Minibinder replacements against a staphylococcal YozE domain

This site posed the problem of covering a helical surface where acidic side chains lie among aromatic and aliphatic ones. Carboxylates need water or polar partners, whereas their nonpolar neighbours tend to favor burial. The target was a YozE SAM-like domain-containing protein from Staphylococcaceae, and the binder was a helical miniprotein of 88 residues.

Target sequence: MKNYSFYQYIRTRRGEASPIGLLAEHIAGDAMFPKYSDDYLELSDYLERNPYEDMPLSHYDTAFEDYRNWLEH

Starting binder: MSEEEKKRRKLEILREVLIEVLYIAERNVDKEALKAILKLYLKYVVKYGGAEEMSKVRRIYKVLKKEGKEAAIEAIKEALEEVEKKLQ

Co-folded model of the target and the binder:
Amino acid sequence: MKNYSFYQYIRTRRGEASPIGLLAEHIAGDAMFPKYSDDYLELSDYLERNPYEDMPLSHYDTAFEDYRNWLEH
Amino acid sequence: MSEEEKKRRKLEILREVLIEVLYIAERNVDKEALKAILKLYLKYVVKYGGAEEMSKVRRIYKVLKKEGKEAAIEAIKEALEEVEKKLQ
Repeated sequence: MKNYSFYQYIRTRRGEASPIGLLAEHIAGDAMFPKYSDDYLELSDYLERNPYEDMPLSHYDTAFEDYRNWLEH
Repeated sequence: MSEEEKKRRKLEILREVLIEVLYIAERNVDKEALKAILKLYLKYVVKYGGAEEMSKVRRIYKVLKKEGKEAAIEAIKEALEEVEKKLQ
């Protein structure tokens, strides 16, 4: 069973014309993003402390739900 | 199960969590204990809820951290009102 981090997941969404695609581009360009984490709260705290321009946390919540669903399949 | 039924079930999960956390918060529980309890319920919501439900609990957790227990109680009550309107 694969054990992928949120970073590994979200990078697969780069190039998409969507809020999640934009989030993926921000994360790919953020050298300090926690690349090994699968923890919802840890990553939400990071994004609150290091907000991306025009990126409300609701998009992260959507992306995290998608990540969780992706792992379960 | 239809998409509408799935959305309703997620709202019902959130309502249940909010009721339980409110009950605990209104007892004589300090801020640190409430933070720990809310983190456990958030893990439950991350597992069984959706993005909207995660967002609601995350916002309440943020209020508790920055503004304290009484502000968090008010935020929980507001969220519960919203959820109950959606479930009508």

All structures and binding effects here were computed and would need confirmation by experiment. Target residues are labelled as such, and all others belong to the binder.

The starting model faced the target mainly through its second and third helices and the loop between them. Each mutant was built on the running best, initially the starting binder, and its replacements were kept only if predicted binding improved.

Mutant 1. All told, the A51R and R58A variant was predicted to bind far more weakly. Ala51 had sat against target Asp61 and Glu65. Arg58 had formed a salt bridge with target Asp61, a hydrogen bond with target Tyr40 and a contact with target Leu57. The mutant could not be placed reliably, perhaps because alanine lacked that reach or arginine crowded position 51.

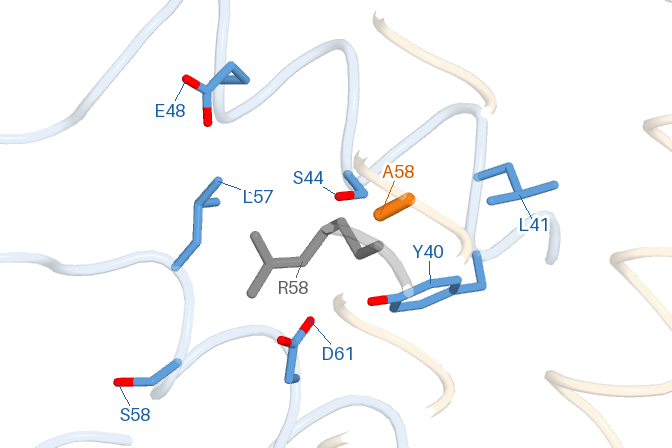
R58A near target Tyr40, Leu57 and Asp61, with the old side chain gray, the new one orange and target residues blue. These views use one predicted model apiece and draw its polar contacts as dashes; the text goes by what most predictions agree on, which may be fewer bonds.

Mutant 2. For R58M with K62E, modelled binding was much weaker than that of the running best, and the pose was uncertain. Methionine kept much of the length of Arg58 but could not form its salt bridge. Lys62, also on the third helix, had lain against target Glu48, where a glutamate would probably be repelled.

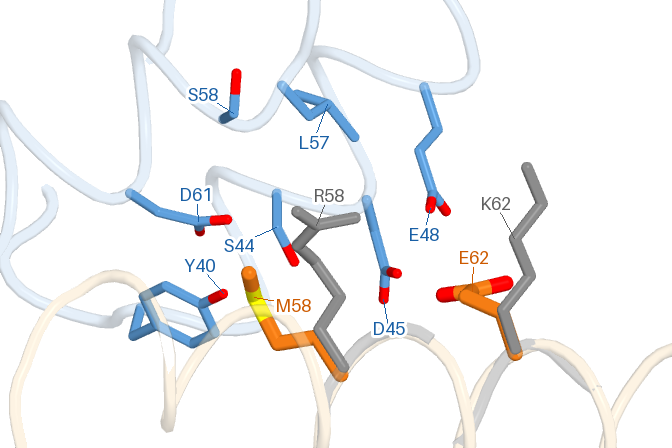
R58M and K62E laid onto the earlier pose, with target Tyr40, Glu48 and Asp61.

Mutant 3. Assessment of L42K with M54E suggested far poorer binding. Leu42, on the second helix, had rested against target Tyr40 and Leu41, and Met54, on the third, against target Tyr40 and Glu65. No dependable complex emerged, plausibly because both replacements put charge into a nonpolar contact.

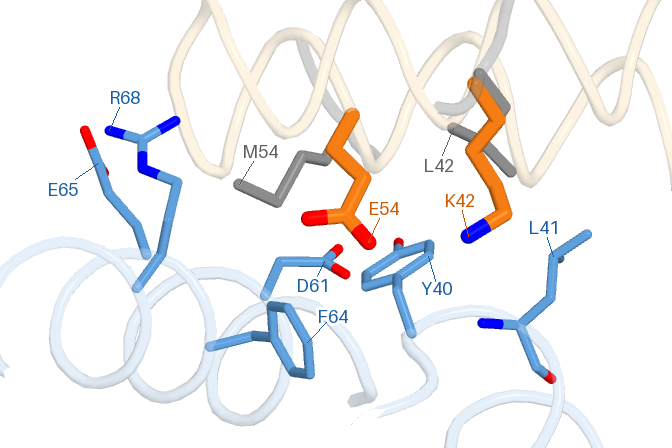
M54E and L42K laid onto the earlier pose, with target Tyr40, Leu41 and Glu65.

Mutant 4. Versus the running best, K39I with M54R was predicted to bind much worse. Lys39, on the second helix, had leaned on target Leu41, seemingly a reasonable partner for isoleucine. Arginine at 54 might have paired with nearby acids, but also brought a bulky charge to target Tyr40. The model left the arrangement unresolved, and neither replacement could be singled out.

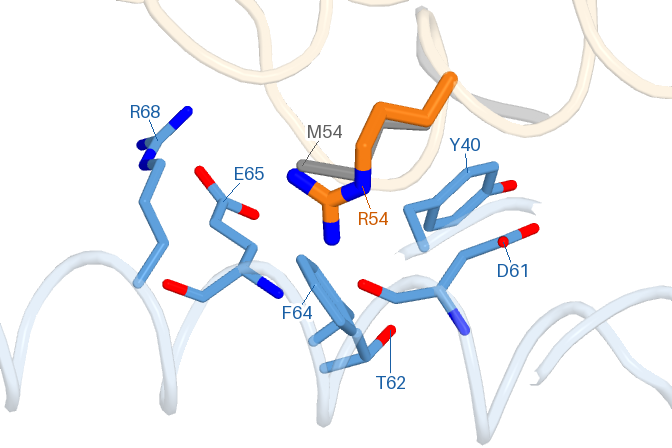
M54R laid onto the earlier pose, with target Tyr40, Asp61 and Glu65.

Mutant 5. Overall, the A51V and S55A variant was expected to bind more weakly, and its placement was doubtful. The backbone of Ala51 had hydrogen-bonded to target Glu65, a close approach that branched valine may have hindered. Ser55, a turn further along the third helix, had only grazed target Tyr40 and Asp61, but alanine removed a hydroxyl from beside that acid.

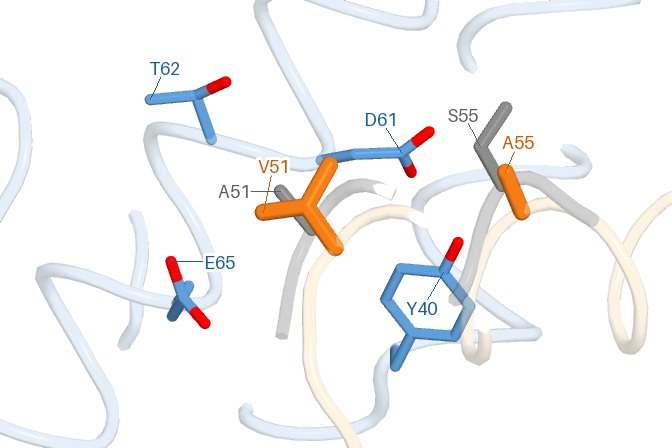
A51V and S55A with target Tyr40, Asp61 and Glu65.

Mutant 6. The computed binding of Y48W with S55H was weaker than that of the running best. Trp48, late in the second helix, merely brushed target Arg68, as tyrosine had. His55 stayed as marginal to target Tyr40 and Asp61 as serine had been. The added bulk gained no contact, and the contacts did not explain the decline.

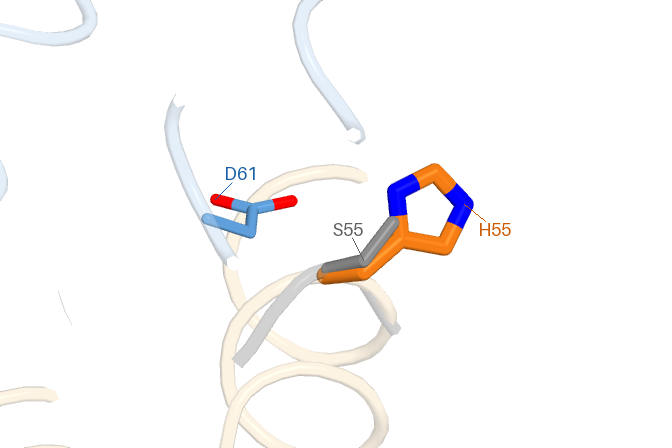
S55H beside target Asp61.

Mutant 7. Modelling E16A with A36E suggested better binding, and this mutant became the running best. Neither position 16, on the first helix, nor position 36, on the second, kept steady contact with the target before or after. Net charge was also unchanged. An effect within the binder's own fold was possible, but the interface offered no explanation.

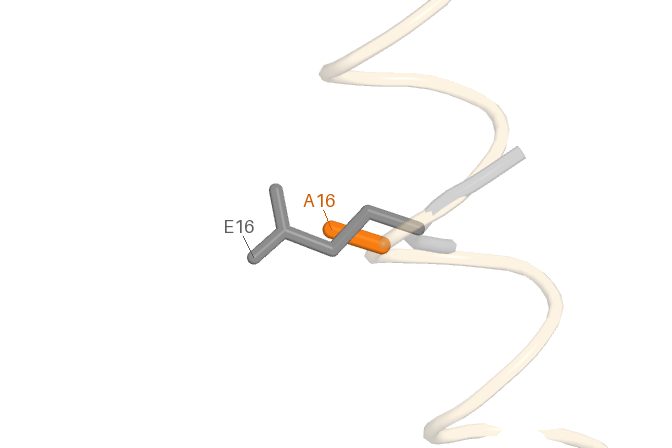
E16A, with no target residue near enough to be drawn.

Mutant 8. Against the new running best, G50K with A51R was predicted to bind far worse, with no trustworthy pose. Gly50, in the loop, had skimmed target Glu65, while Ala51 had nestled against target Asp61 and Thr62. Positive charge looked suited to this acidic patch, but long side chains may not have fitted, and losing glycine may have strained the turn.

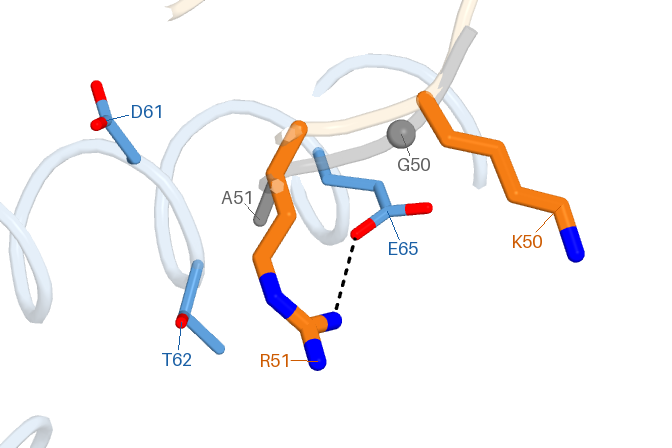
A51R and G50K with target Asp61, Thr62 and Glu65.

Mutant 9. Taken together, M54S and R58G greatly weakened predicted binding and left the binder's position unclear. Both original side chains had covered target Tyr40, and Arg58 had also paired with target Asp61. Serine and glycine were too small to reproduce those contacts, and glycine probably loosened the third helix as well.

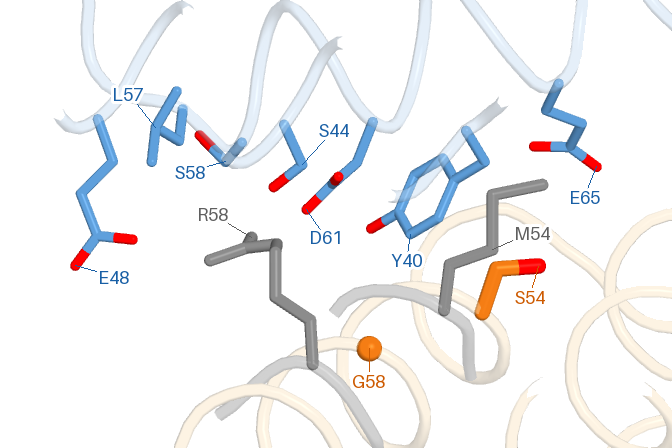
R58G and M54S with target Tyr40, Leu57, Asp61 and Glu65.

Mutant 10. With K62H and K65Y, modelled binding fell below that of the running best. His62 traded the lysine's salt bridge to target Glu48 for a hydrogen bond, and Tyr65 lost the bridge to target Asp45 with nothing in its place. Arg58 gained a hydrogen bond to target Ser44 but no longer lay against target Tyr40. Val46 also parted from target Phe64, and Lys10 from target Glu65, suggesting that the effect spread across the interface.

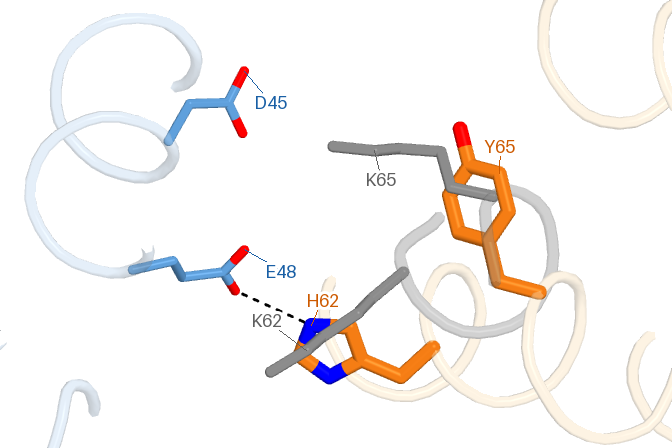
K62H and K65Y with target Asp45 and Glu48.

Mutant 11. Evaluation of G49A with M54I pointed to better binding, and both replacements were carried forward. Ala49, in the loop, touched target Glu65 as lightly as glycine had. Ile54 kept the contact with target Tyr40 but met target Asp61 instead of Glu65. Ser55 gained a hydrogen bond to target Asp61, Arg58 settled against the same acid, and Ala51 against target Glu65. This apparently closer seating may have outweighed the contacts lost by Arg58 with target Tyr40 and by Tyr61 with target Leu41.

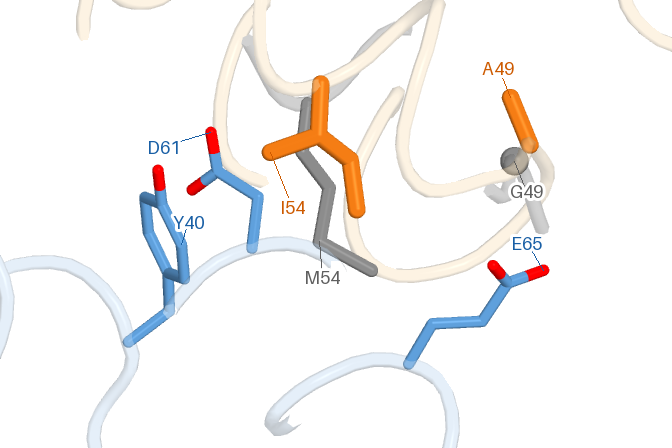
M54I and G49A with target Tyr40, Asp61 and Glu65.

Mutant 12. Relative to the running best, K10A with L42Y was expected to bind much worse. Alanine removed the salt bridge from Lys10, on the first helix, to target Glu65. Tyrosine put a large, polar-tipped ring where Leu42 had fitted against target Tyr40 and Leu41. No convincing pose was found, and this pair alone could not show which change mattered.

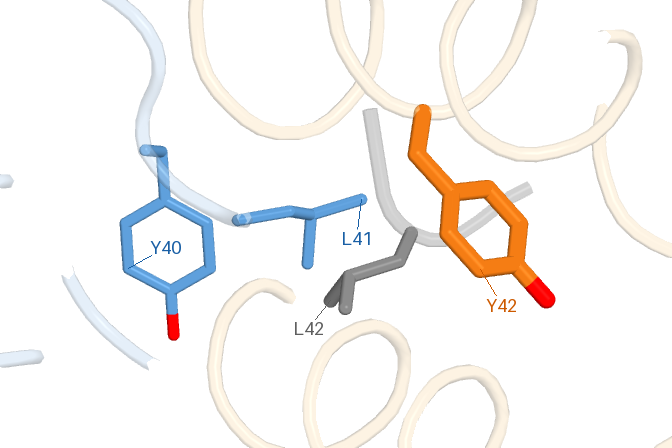
L42Y beside target Tyr40 and Leu41.

Mutant 13. All told, the K39L and K62N variant was predicted to bind far more weakly. Leu39 preserved the lysine's contact with target Leu41, while the shorter Asn62 hydrogen-bonded to target Glu48 instead of lying along it. Arg58 recovered its hydrogen bond to target Tyr40 but no longer rested against target Asp61. Losing positive charge opposite an acidic target may have contributed, though the contacts hardly accounted for so large a drop.

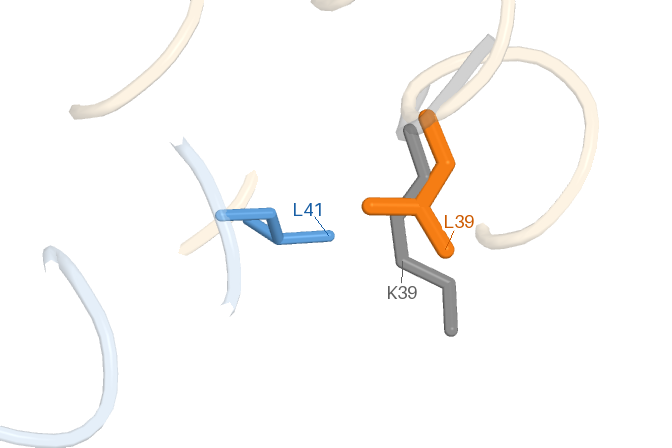
K39L beside target Leu41.

Mutant 14. For Y61L with K62M, computed binding was stronger than that of the running best, and this mutant took its place. Tyr61 had only grazed target Asp45, and Leu61 made no lasting target contact. Met62 stayed against target Glu48 and also reached target Leu57. A long, nonpolar side chain may have suited this spot better than glutamate, histidine or asparagine, although Y61L could have shared the credit.

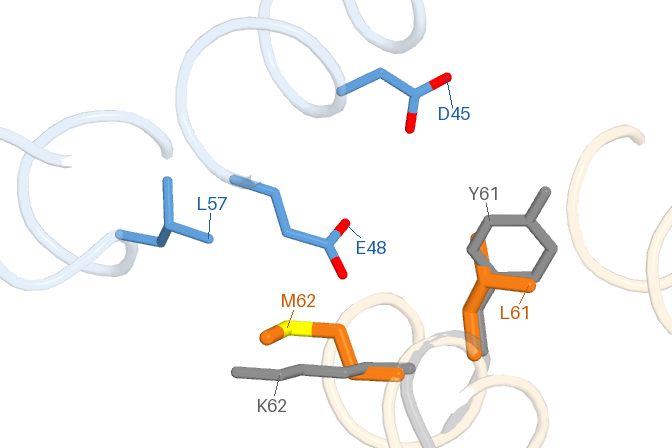
K62M and Y61L with target Asp45, Glu48 and Leu57.

Mutant 15. Assessment of I54L with S55Y suggested much poorer binding, and the complex was ill-defined. Leucine branched differently from Ile54, which had fitted against target Tyr40 and Asp61. Tyrosine was probably too long to reproduce the hydrogen bond from Ser55 to target Asp61, and may have obstructed the approach. Either replacement could have been responsible.

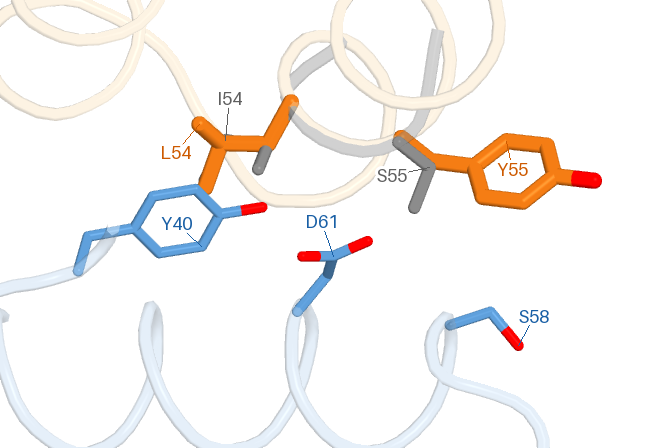
I54L and S55Y with target Tyr40, Ser58 and Asp61.

Mutant 16. Versus the running best, K10E with K66R was predicted to bind about equally well and was not kept. Glu10 turned the salt bridge with target Glu65 into a meeting of like charges. Arg66, on the third helix, formed a bridge with target Glu48, which lysine had scarcely reached. The effects may have cancelled, or both may have been small.

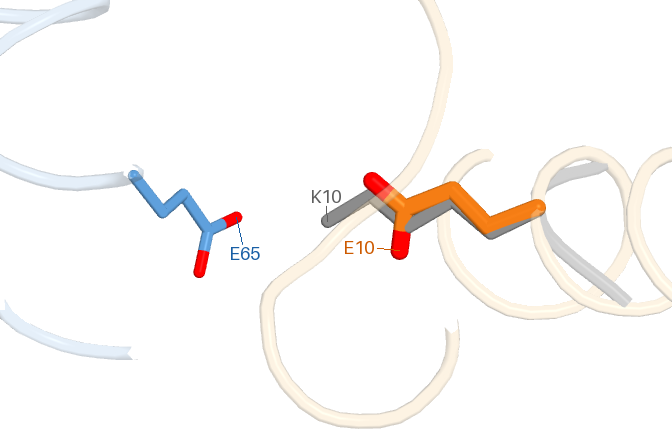
K10E beside target Glu65.

Mutant 17. Overall, the K10E and R59E variant was expected to bind much as the running best did, and it too was set aside. Glu10 again lay near target Glu65, while position 59, on the third helix, had no steady target contact with either side chain. With no new bridge to compensate, this suggested that the Lys10 bridge contributed little, and that L42Y was the likelier problem in mutant 12.

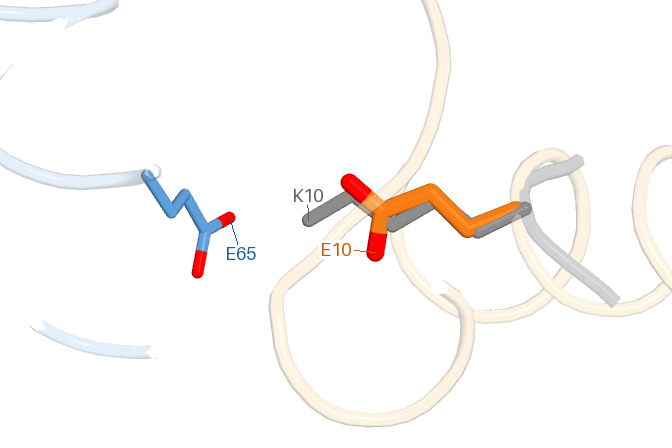
K10E with target Glu65.

Mutant 18. The modelled binding of L42F with I54T was far weaker than that of the running best. Phe42 failed to hold the leucine's contacts with target Tyr40 and Leu41, suggesting that hydrophobicity alone was insufficient there. The smaller, more polar Thr54 still met target Tyr40 but lost target Asp61, and Ala51 came away from target Thr62.

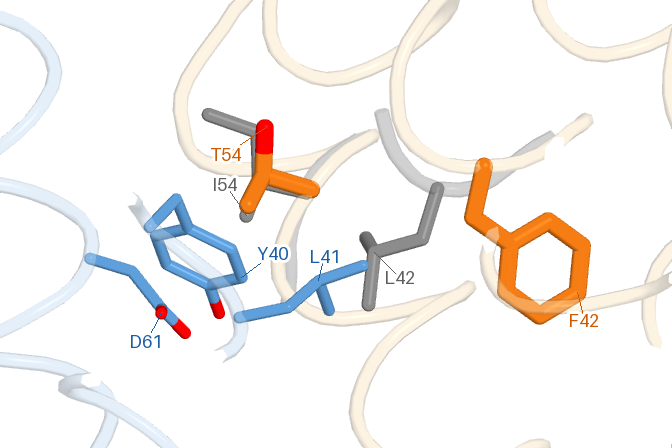
I54T and L42F with target Tyr40, Leu41 and Asp61.

The best design overall was mutant 14, carrying E16A, A36E, G49A, M54I, Y61L and K62M. It was predicted to bind far better than the starting binder, and its interface was modelled with confidence.

Final binder: MSEEEKKRRKLEILRAVLIEVLYIAERNVDKEALKEILKLYLKYVVKYAGAEEISKVRRILMVLKKEGKEAAIEAIKEALEEVEKKLQ

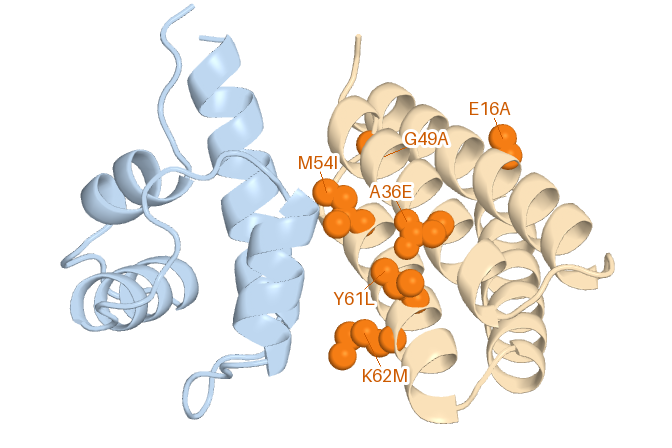
The whole final complex, with the target pale blue, the binder pale orange and side chains that differ from the start as orange spheres.

Because replacements came in pairs, preferences at single positions remained inferences. The predictions favored aliphatic cover for the target's nonpolar residues: Leu42 against target Tyr40 and Leu41, Val46 against target Tyr40 and Phe64, Ile54 against target Tyr40, and Met62 reaching target Leu57. Lys39 and Lys43 flanked target Leu41, and neither mutant with an aliphatic residue at 39 improved.

Among the acids, the predictions favored Arg58 and the small hydroxyl of Ser55 at target Asp61, with Lys65 bridging target Asp45 and Glu48. Around the loop they favored small residues and close backbone approach, with Ala51 hydrogen-bonded to target Glu65, and Val46 and Ala49 to target Arg68. The charge at position 10 appeared to matter little.

The changes to avoid, on these predictions, were aromatic or charged residues at 42, polar or charged residues at 54, extra bulk at 51 or 55, acidic or shorter polar residues at 62, and loss of Arg58.